# Nanobody mutants against an HTH cro/C1-type domain-containing protein

Target, an HTH cro/C1-type domain-containing protein: MDGQELRRIRKKLDYNLRDFAEKVGISRAQLSKYEREVTGLSEERVNQIKQKIGLALVSECELHVHFDYL

Starting nanobody binder, numbered sequentially along the chain: QVQLVETGGGLVQAGGSLRLSCAASGSTSNIAIMGWFRQAPGKEREFVATIFLLVDLIYYADSVKGRFTISRDNGKNMVYLQMHSLKPEDTAIYYCAALALDKGGGRRYTDYWGQGTQVTVSS

A model of the two together, with the target as the first chain:
Amino acid sequence: MDGQELRRIRKKLDYNLRDFAEKVGISRAQLSKYEREVTGLSEERVNQIKQKIGLALVSECELHVHFDYL
Amino acid sequence: QVQLVETGGGLVQAGGSLRLSCAASGSTSNIAIMGWFRQAPGKEREFVATIFLLVDLIYYADSVKGRFTISRDNGKNMVYLQMHSLKPEDTAIYYCAALALDKGGGRRYTDYWGQGTQVTVSS
């Protein structure tokens, strides 16, 4: 997942930079730099972001009641 | 709107295998999550497996880990549940479900459910 793909996901989920940075646990400045491909993130950090996106989606629907481990 | 159709259910002996398929049709570009749930007679519907399509993450219920595998067909909106080492307690109606993002303002989501497919595991 590169910065352009993360920006598309953020926009598809209807988040601004501030709210999304909070959701995925990085600074707004770091998120902006990564989405603009000014800097990179480690594979570990990218995977943590993916997991937090998954958790945010589950918490917004009735399906989340069944995802105890998320 | 999204329509989900499950196929592949049936009767199988304990220890056997089945593969369930879920076809999504309609406005499928906004589907973010697809997954499988099951409901045995007289029990609450329970989570089985899910795939987060936007980020390619997969989760399983503890009761099926190591026996069931969820997968998807790239670009075809098909999701599969491969079931191995089936037990009588796996007997249930298996439902495909999808979480879709709505186009309206705010972070709005709609759940879609299939009609279900019966899986019966005989001892």

All structures and outcomes below are model predictions rather than measurements, and real binding may differ.

## 1. L99S

The CDR3 mutation L99S was computed to be neutral relative to the starting design and was not kept. Leucine had packed against the target's helical L57 and C61, whereas serine lay against target C61 and L63. Exchanging one contact for another may explain why a small polar residue was tolerated.

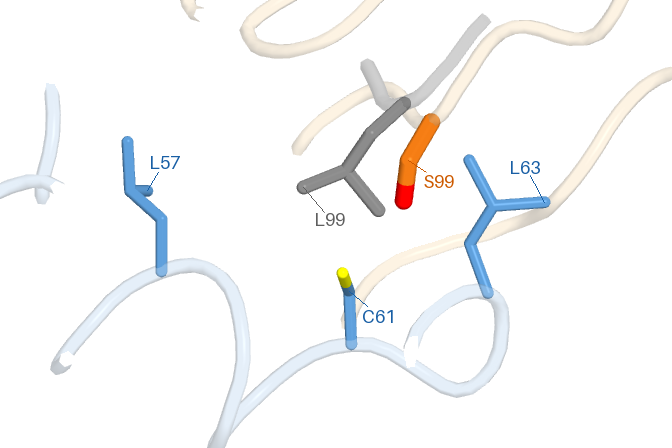
L99S with target L57, C61 and L63, showing the old side chain in gray, the new in orange and target residues in blue. Here and below, any dashes link polar atoms that lie close in one sampled model; a bond that most other predictions lack is treated as absent in the text.

## 2. G105K/R107S

Applied to the starting design, G105K/R107S in CDR3 was computed to be unfavorable. G105 had only grazed target D14, but R107 had hydrogen-bonded to the D14 backbone and rested against target D14 and Y15. The mutant could not be placed confidently. Serine may be too short to reach this target loop, although the lysine could also have been responsible.

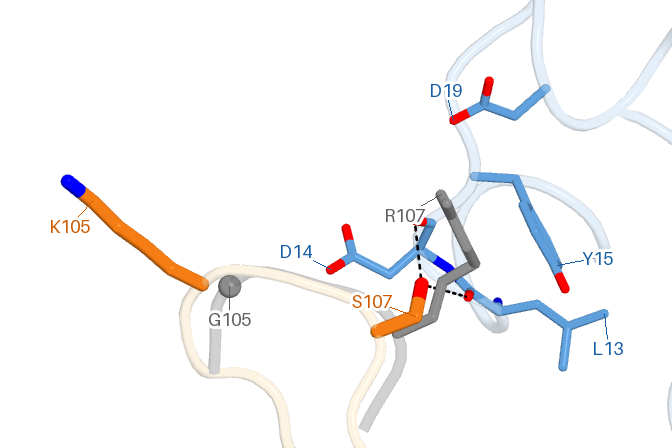
G105K/R107S with target L13, D14 and Y15.

## 3. A32M/L99F

A32M/L99F was computed to be favorable and replaced the starting design as the best design so far. In CDR1, A32 had touched target L57, while methionine reached target K12 and L13. Position 99 moved from target L57 and C61 to L63. The larger nonpolar side chains may have fitted these patches better, though neither was tested alone.

Elsewhere, binder F52 gained contact with target L57, binder L54 with target I9, and binder R107 hydrogen-bonded to the target L13 backbone. Binder F37, L57 and Y59 lost their contacts with target L63, K50 and L70, respectively.

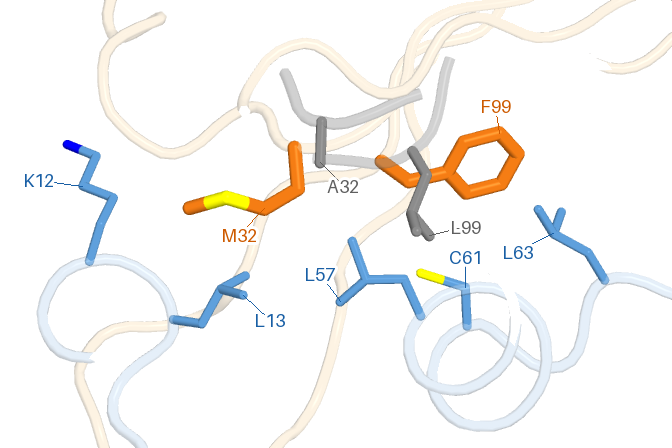
A32M/L99F with target K12, L13, L57, C61 and L63.

## 4. F99L/L101R

The CDR3 pair F99L/L101R was computed to be strongly unfavorable against the best design so far, and was discarded. F99 had packed against target L63, and L101 against target L13. No reliable complex emerged for the mutant. A charged arginine would be a poor partner for a leucine, but the return to leucine at position 99 may also have mattered.

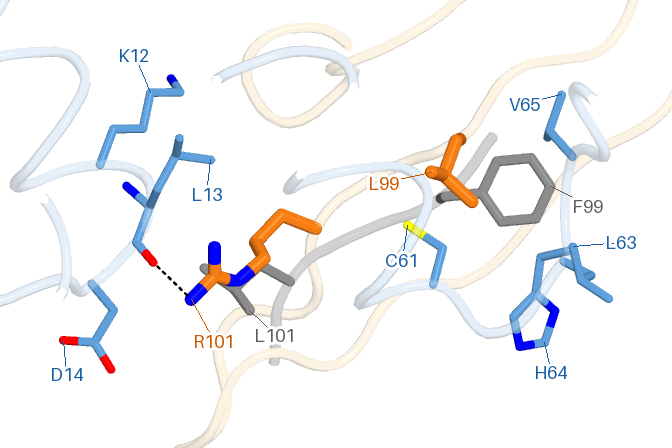
F99L/L101R with target K12, L13, C61 and L63.

## 5. L54E/R107L

Combining L54E in CDR2 with R107L was computed to be strongly unfavorable, leaving the best design so far unchanged. L54 had covered target I9, K12 and L13. R107 had hydrogen-bonded to the backbone of target L13 and D14, lain against target Y15 and formed a salt bridge with target E60. The mutant's position was uncertain, plausibly because it put a charge on a largely nonpolar patch while removing the arginine's polar bonds.

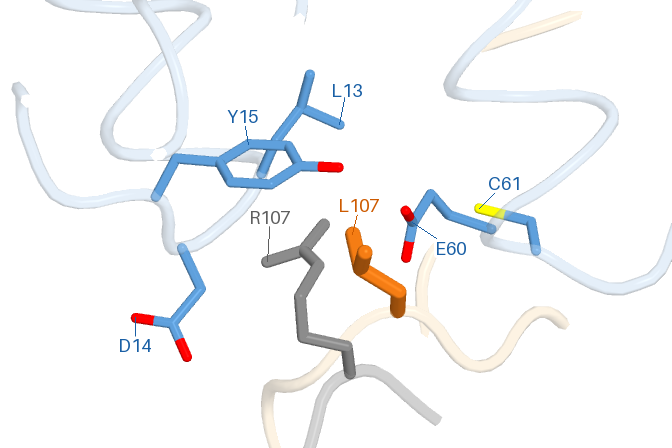
R107L with target L13, D14, Y15 and E60.

## 6. F99L/G105S

F99L/G105S was also computed to be strongly unfavorable and was dropped. Leucine contacted target C61 where phenylalanine had contacted L63, and serine made no consistent contact where glycine had brushed target D14. Binder Y59 and Y109 gained contacts with target L70 and L57, respectively. These modest shifts did not explain so large an effect. Loss of the aromatic ring or of glycine's backbone flexibility may have contributed.

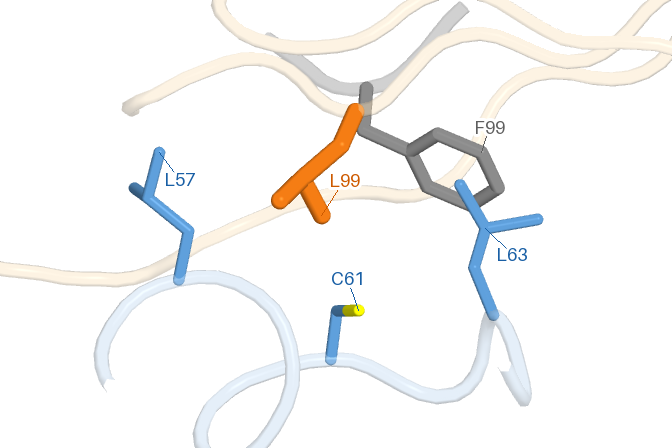
F99L with target L57, C61 and L63.

## 7. S29N/Y109R

For S29N/Y109R, the computed effect was strongly unfavorable, and neither mutation was retained. S29 in CDR1 had formed a backbone hydrogen bond with target K12. Y109 in CDR3 had hydrogen-bonded to target E60 and packed against E60 and C61. The mutant had no dependable binding pose. Arginine could in principle pair with glutamate, but may not have replaced the ring's packing, and the asparagine's role remained unresolved.

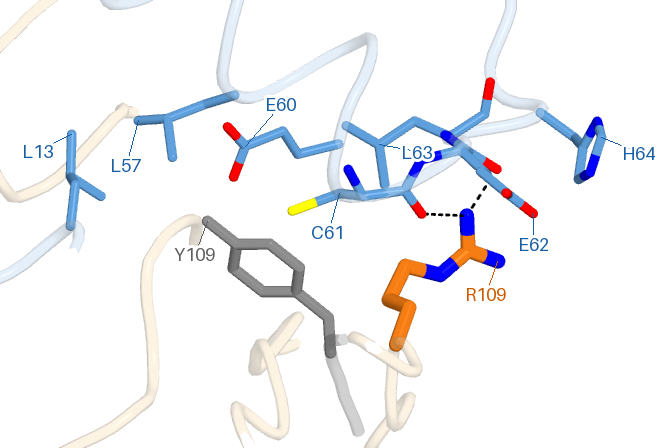
Y109R with target L57, E60, C61 and E62.

## 8. F99G/R107N

The mutant F99G/R107N was computed to be strongly unfavorable and was set aside. Glycine removed the ring that had met target L63. Asparagine lacked the length and charge with which R107 had linked the target L13 and D14 backbone to E60. The complex could not be modelled confidently, perhaps because both CDR3 contact points were weakened together.

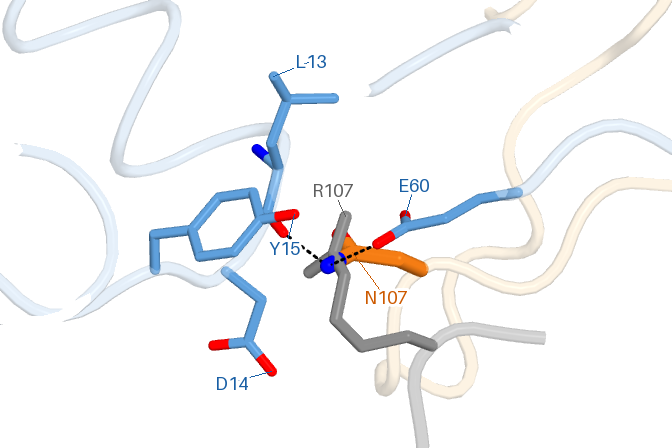
R107N with target L13, D14, Y15 and E60.

## 9. F52Y

On its own, F52Y in CDR2 was computed to be unfavorable, so phenylalanine stayed. Both rings lay against G54, L57 and V58 on a target helix, and the contacts therefore did not account for the difference. The added hydroxyl may have been poorly accommodated on this nonpolar surface.

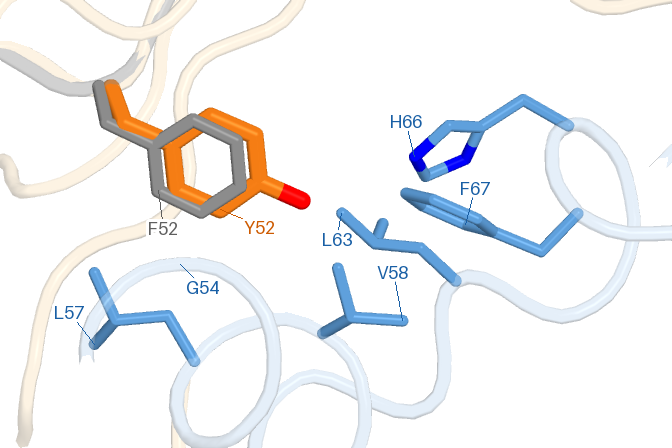
F52Y with target G54, L57 and V58.

## 10. S29P/Y59D

S29P/Y59D was computed to be strongly unfavorable and was not carried forward. S29 had made the backbone hydrogen bond to target K12, and Y59 in CDR2 had contacted target F67. No trustworthy pose was obtained. Proline restricts the backbone and lacks an amide hydrogen, while aspartate would bring a charge near an aromatic ring, so either could have been responsible.

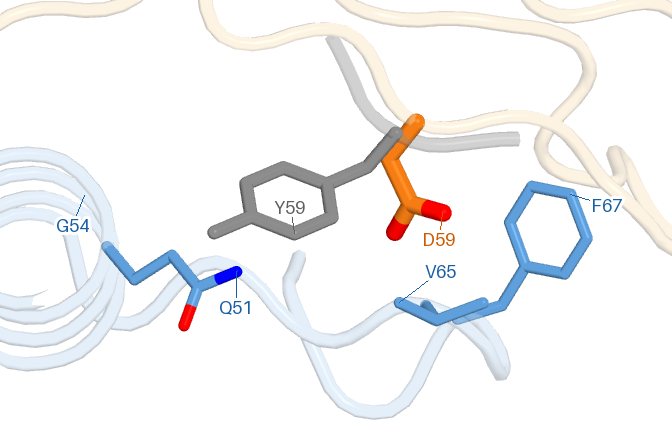
Y59D with target Q51, G54, V65 and F67.

## 11. V55I

The CDR2 mutation V55I was computed to be favorable, and the best design so far became A32M/V55I/L99F. Valine had packed against target K50 and I53. Isoleucine kept both contacts and also reached target I9. Its one additional carbon probably filled the nonpolar space between these helical residues more completely.

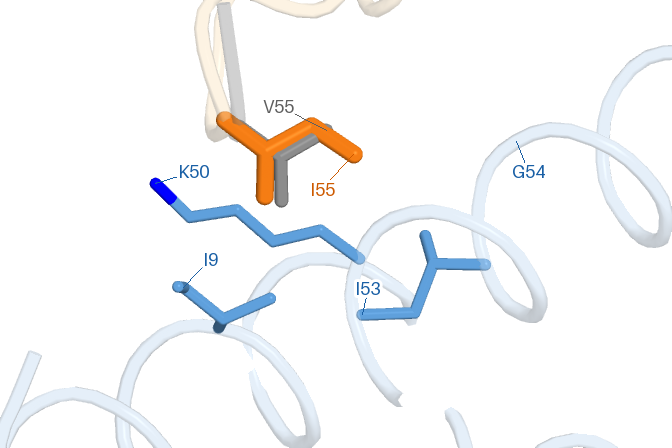
V55I with target I9, K50 and I53.

## 12. T50Y/I55D

Against this new background, T50Y/I55D in CDR2 was computed to be strongly unfavorable and was rejected. T50 had made no persistent target contact, whereas I55 had sat among target I9, K50 and I53. The mutant's placement was unreliable. Burying aspartate beside two isoleucines was probably costly despite the nearby lysine, and the bulky tyrosine may have added crowding.

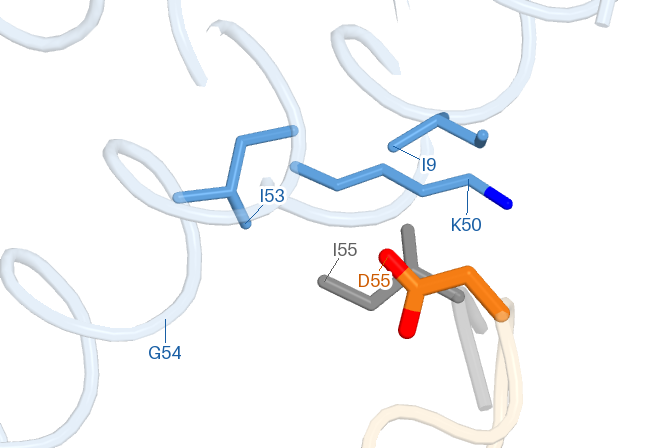
I55D, overlaid on the earlier design's pose, with target I9, K50 and I53.

## 13. F52I/Y59G

Together, the CDR2 mutations F52I/Y59G were computed to be favorable, and both entered the best design so far. F52 had rested on target G54, L57 and V58, while isoleucine met target F67. Y59 had by then only skimmed target Q51 and G54, and glycine lay loosely near target V65, H66 and F67.

Binder I33 gained contacts with target V58 and L63, and binder F37 exchanged target H66 for L63. Removing two large rings may have let the target's C-terminal loop settle against the nanobody, but the two contributions could not be separated.

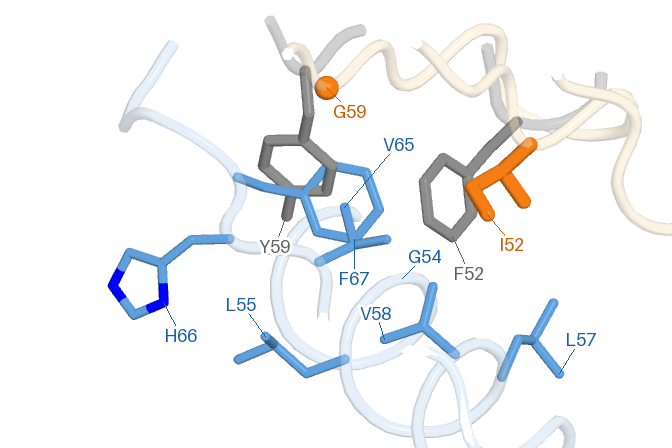
F52I/Y59G with target G54, L57, V58, V65 and F67.

## 14. I33S/I55W

I33S/I55W was computed to be strongly unfavorable relative to the best design so far, which was kept. I33 in CDR1 had packed against target L57, V58, C61 and L63, and I55 against target I9, K50 and I53. No confident arrangement was found for the mutant. Serine may have left the first nonpolar site underfilled, and tryptophan may have crowded the second.

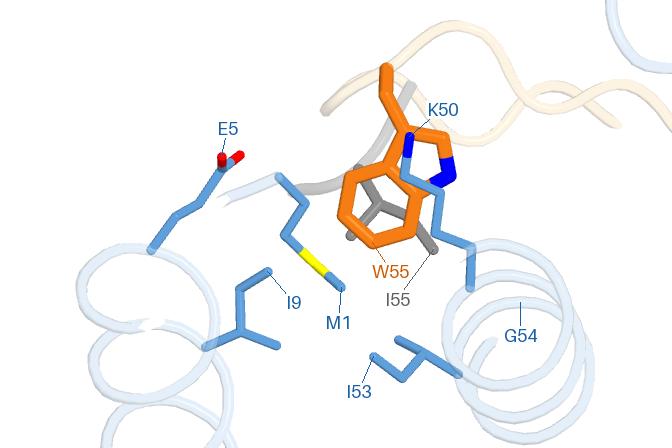
I55W with target I9, K50 and I53.

## 15. I33Y

The single mutation I33Y was computed to be strongly unfavorable and was not adopted. Tyrosine touched the same target residues as isoleucine, namely L57, V58, C61 and L63, but binder F99 lost its contact with target L63. The larger, hydroxyl-bearing ring probably fitted this site poorly and disturbed the neighboring packing.

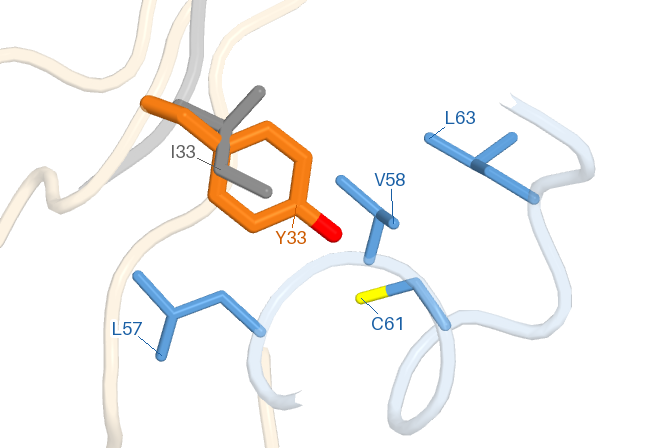
I33Y with target L57, V58, C61 and L63.

## 16. I55W/L101Y

The computed outcome of I55W/L101Y was strongly unfavorable, and both were discarded. Tryptophan kept the contacts with target I9, K50 and I53 and added target M1. Tyrosine stayed against target L13 and hydrogen-bonded to its backbone, and binder I58 gained a backbone hydrogen bond with target D68. However, binder L54 lost contact with target K12 and L13, and binder R107 lost its bond to the target L13 backbone. One or both rings apparently gained contacts at their neighbors' expense.

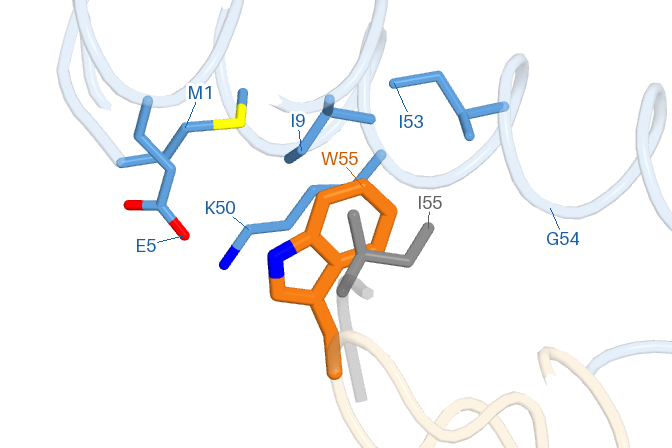
I55W with target M1, I9, K50 and I53.

## 17. L57Y

L57Y in the binder's CDR2 was computed to be unfavorable, so leucine was retained. Leucine had packed against target F67, whereas tyrosine lay against K50, Q51 and G54 on the target helix. Binder I33, F37 and I52 also lost contact with target V58, L63 and F67, respectively. The new helix contacts seemingly did not compensate for looser packing around the target's C-terminal loop.

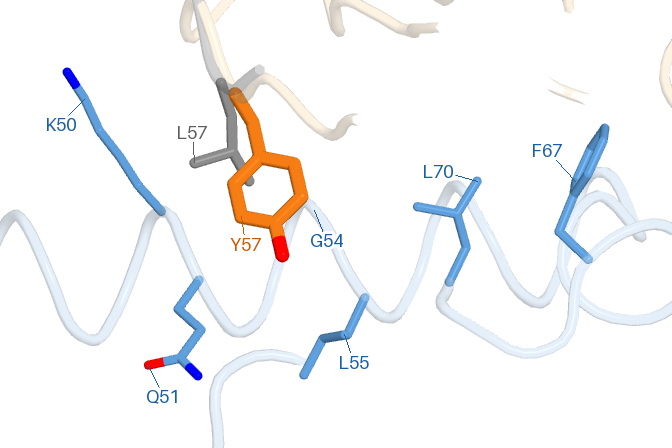
L57Y with target K50, Q51, G54 and F67.

## The final design and what the target favors

The best design overall was mutant 13, carrying A32M/F52I/V55I/Y59G/L99F. It was computed to be much more favorable than the starting design, with a confidently predicted interface.

Final sequence: QVQLVETGGGLVQAGGSLRLSCAASGSTSNIMIMGWFRQAPGKEREFVATIILLIDLIGYADSVKGRFTISRDNGKNMVYLQMHSLKPEDTAIYYCAAFALDKGGGRRYTDYWGQGTQVTVSS

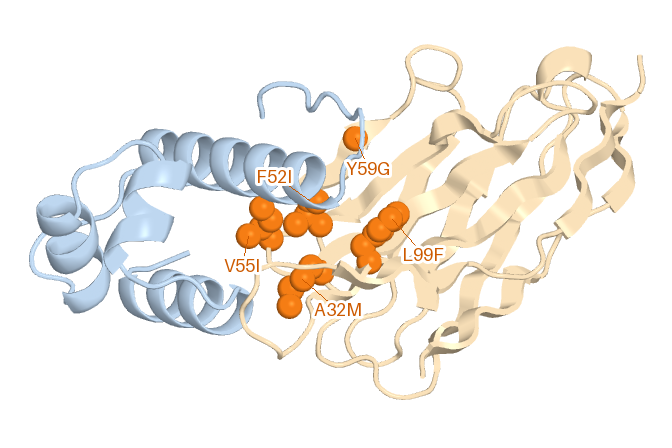
The whole final complex, with the target in pale blue, the binder in pale orange and side chains that differ from the start as orange spheres.

The predictions favored closely fitting nonpolar side chains across most of the interface. Isoleucine suited binder position 33, against target L57, V58, C61 and L63, and position 55, against target I9, K50 and I53. Binder M32, L54 and L101 covered target L13 and its surroundings. Along the target's C-terminal loop, binder F37 and F99 met L63, F47 and T50 met V65, and T50, I52 and L57 met F67. M32/F99 and I52/G59 were supported only as pairs.

Polar contacts completed the modelled interface. Binder R107 and Y109 engaged target E60, R107 also bonded to the target L13 backbone, the binder S29 backbone bonded to target K12, and framework K65 formed a salt bridge with target D68. Every mutant that replaced binder S29, G105, R107 or Y109 was computed to be unfavorable, although each carried a second mutation.

The predictions argued most directly against tyrosine at binder positions 33, 52 and 57. Evidence from double mutants also discouraged charges at positions 54, 55 and 101, and tryptophan at 55. Overall, they favored modest nonpolar additions that preserved neighboring contacts over bulky rings that displaced them.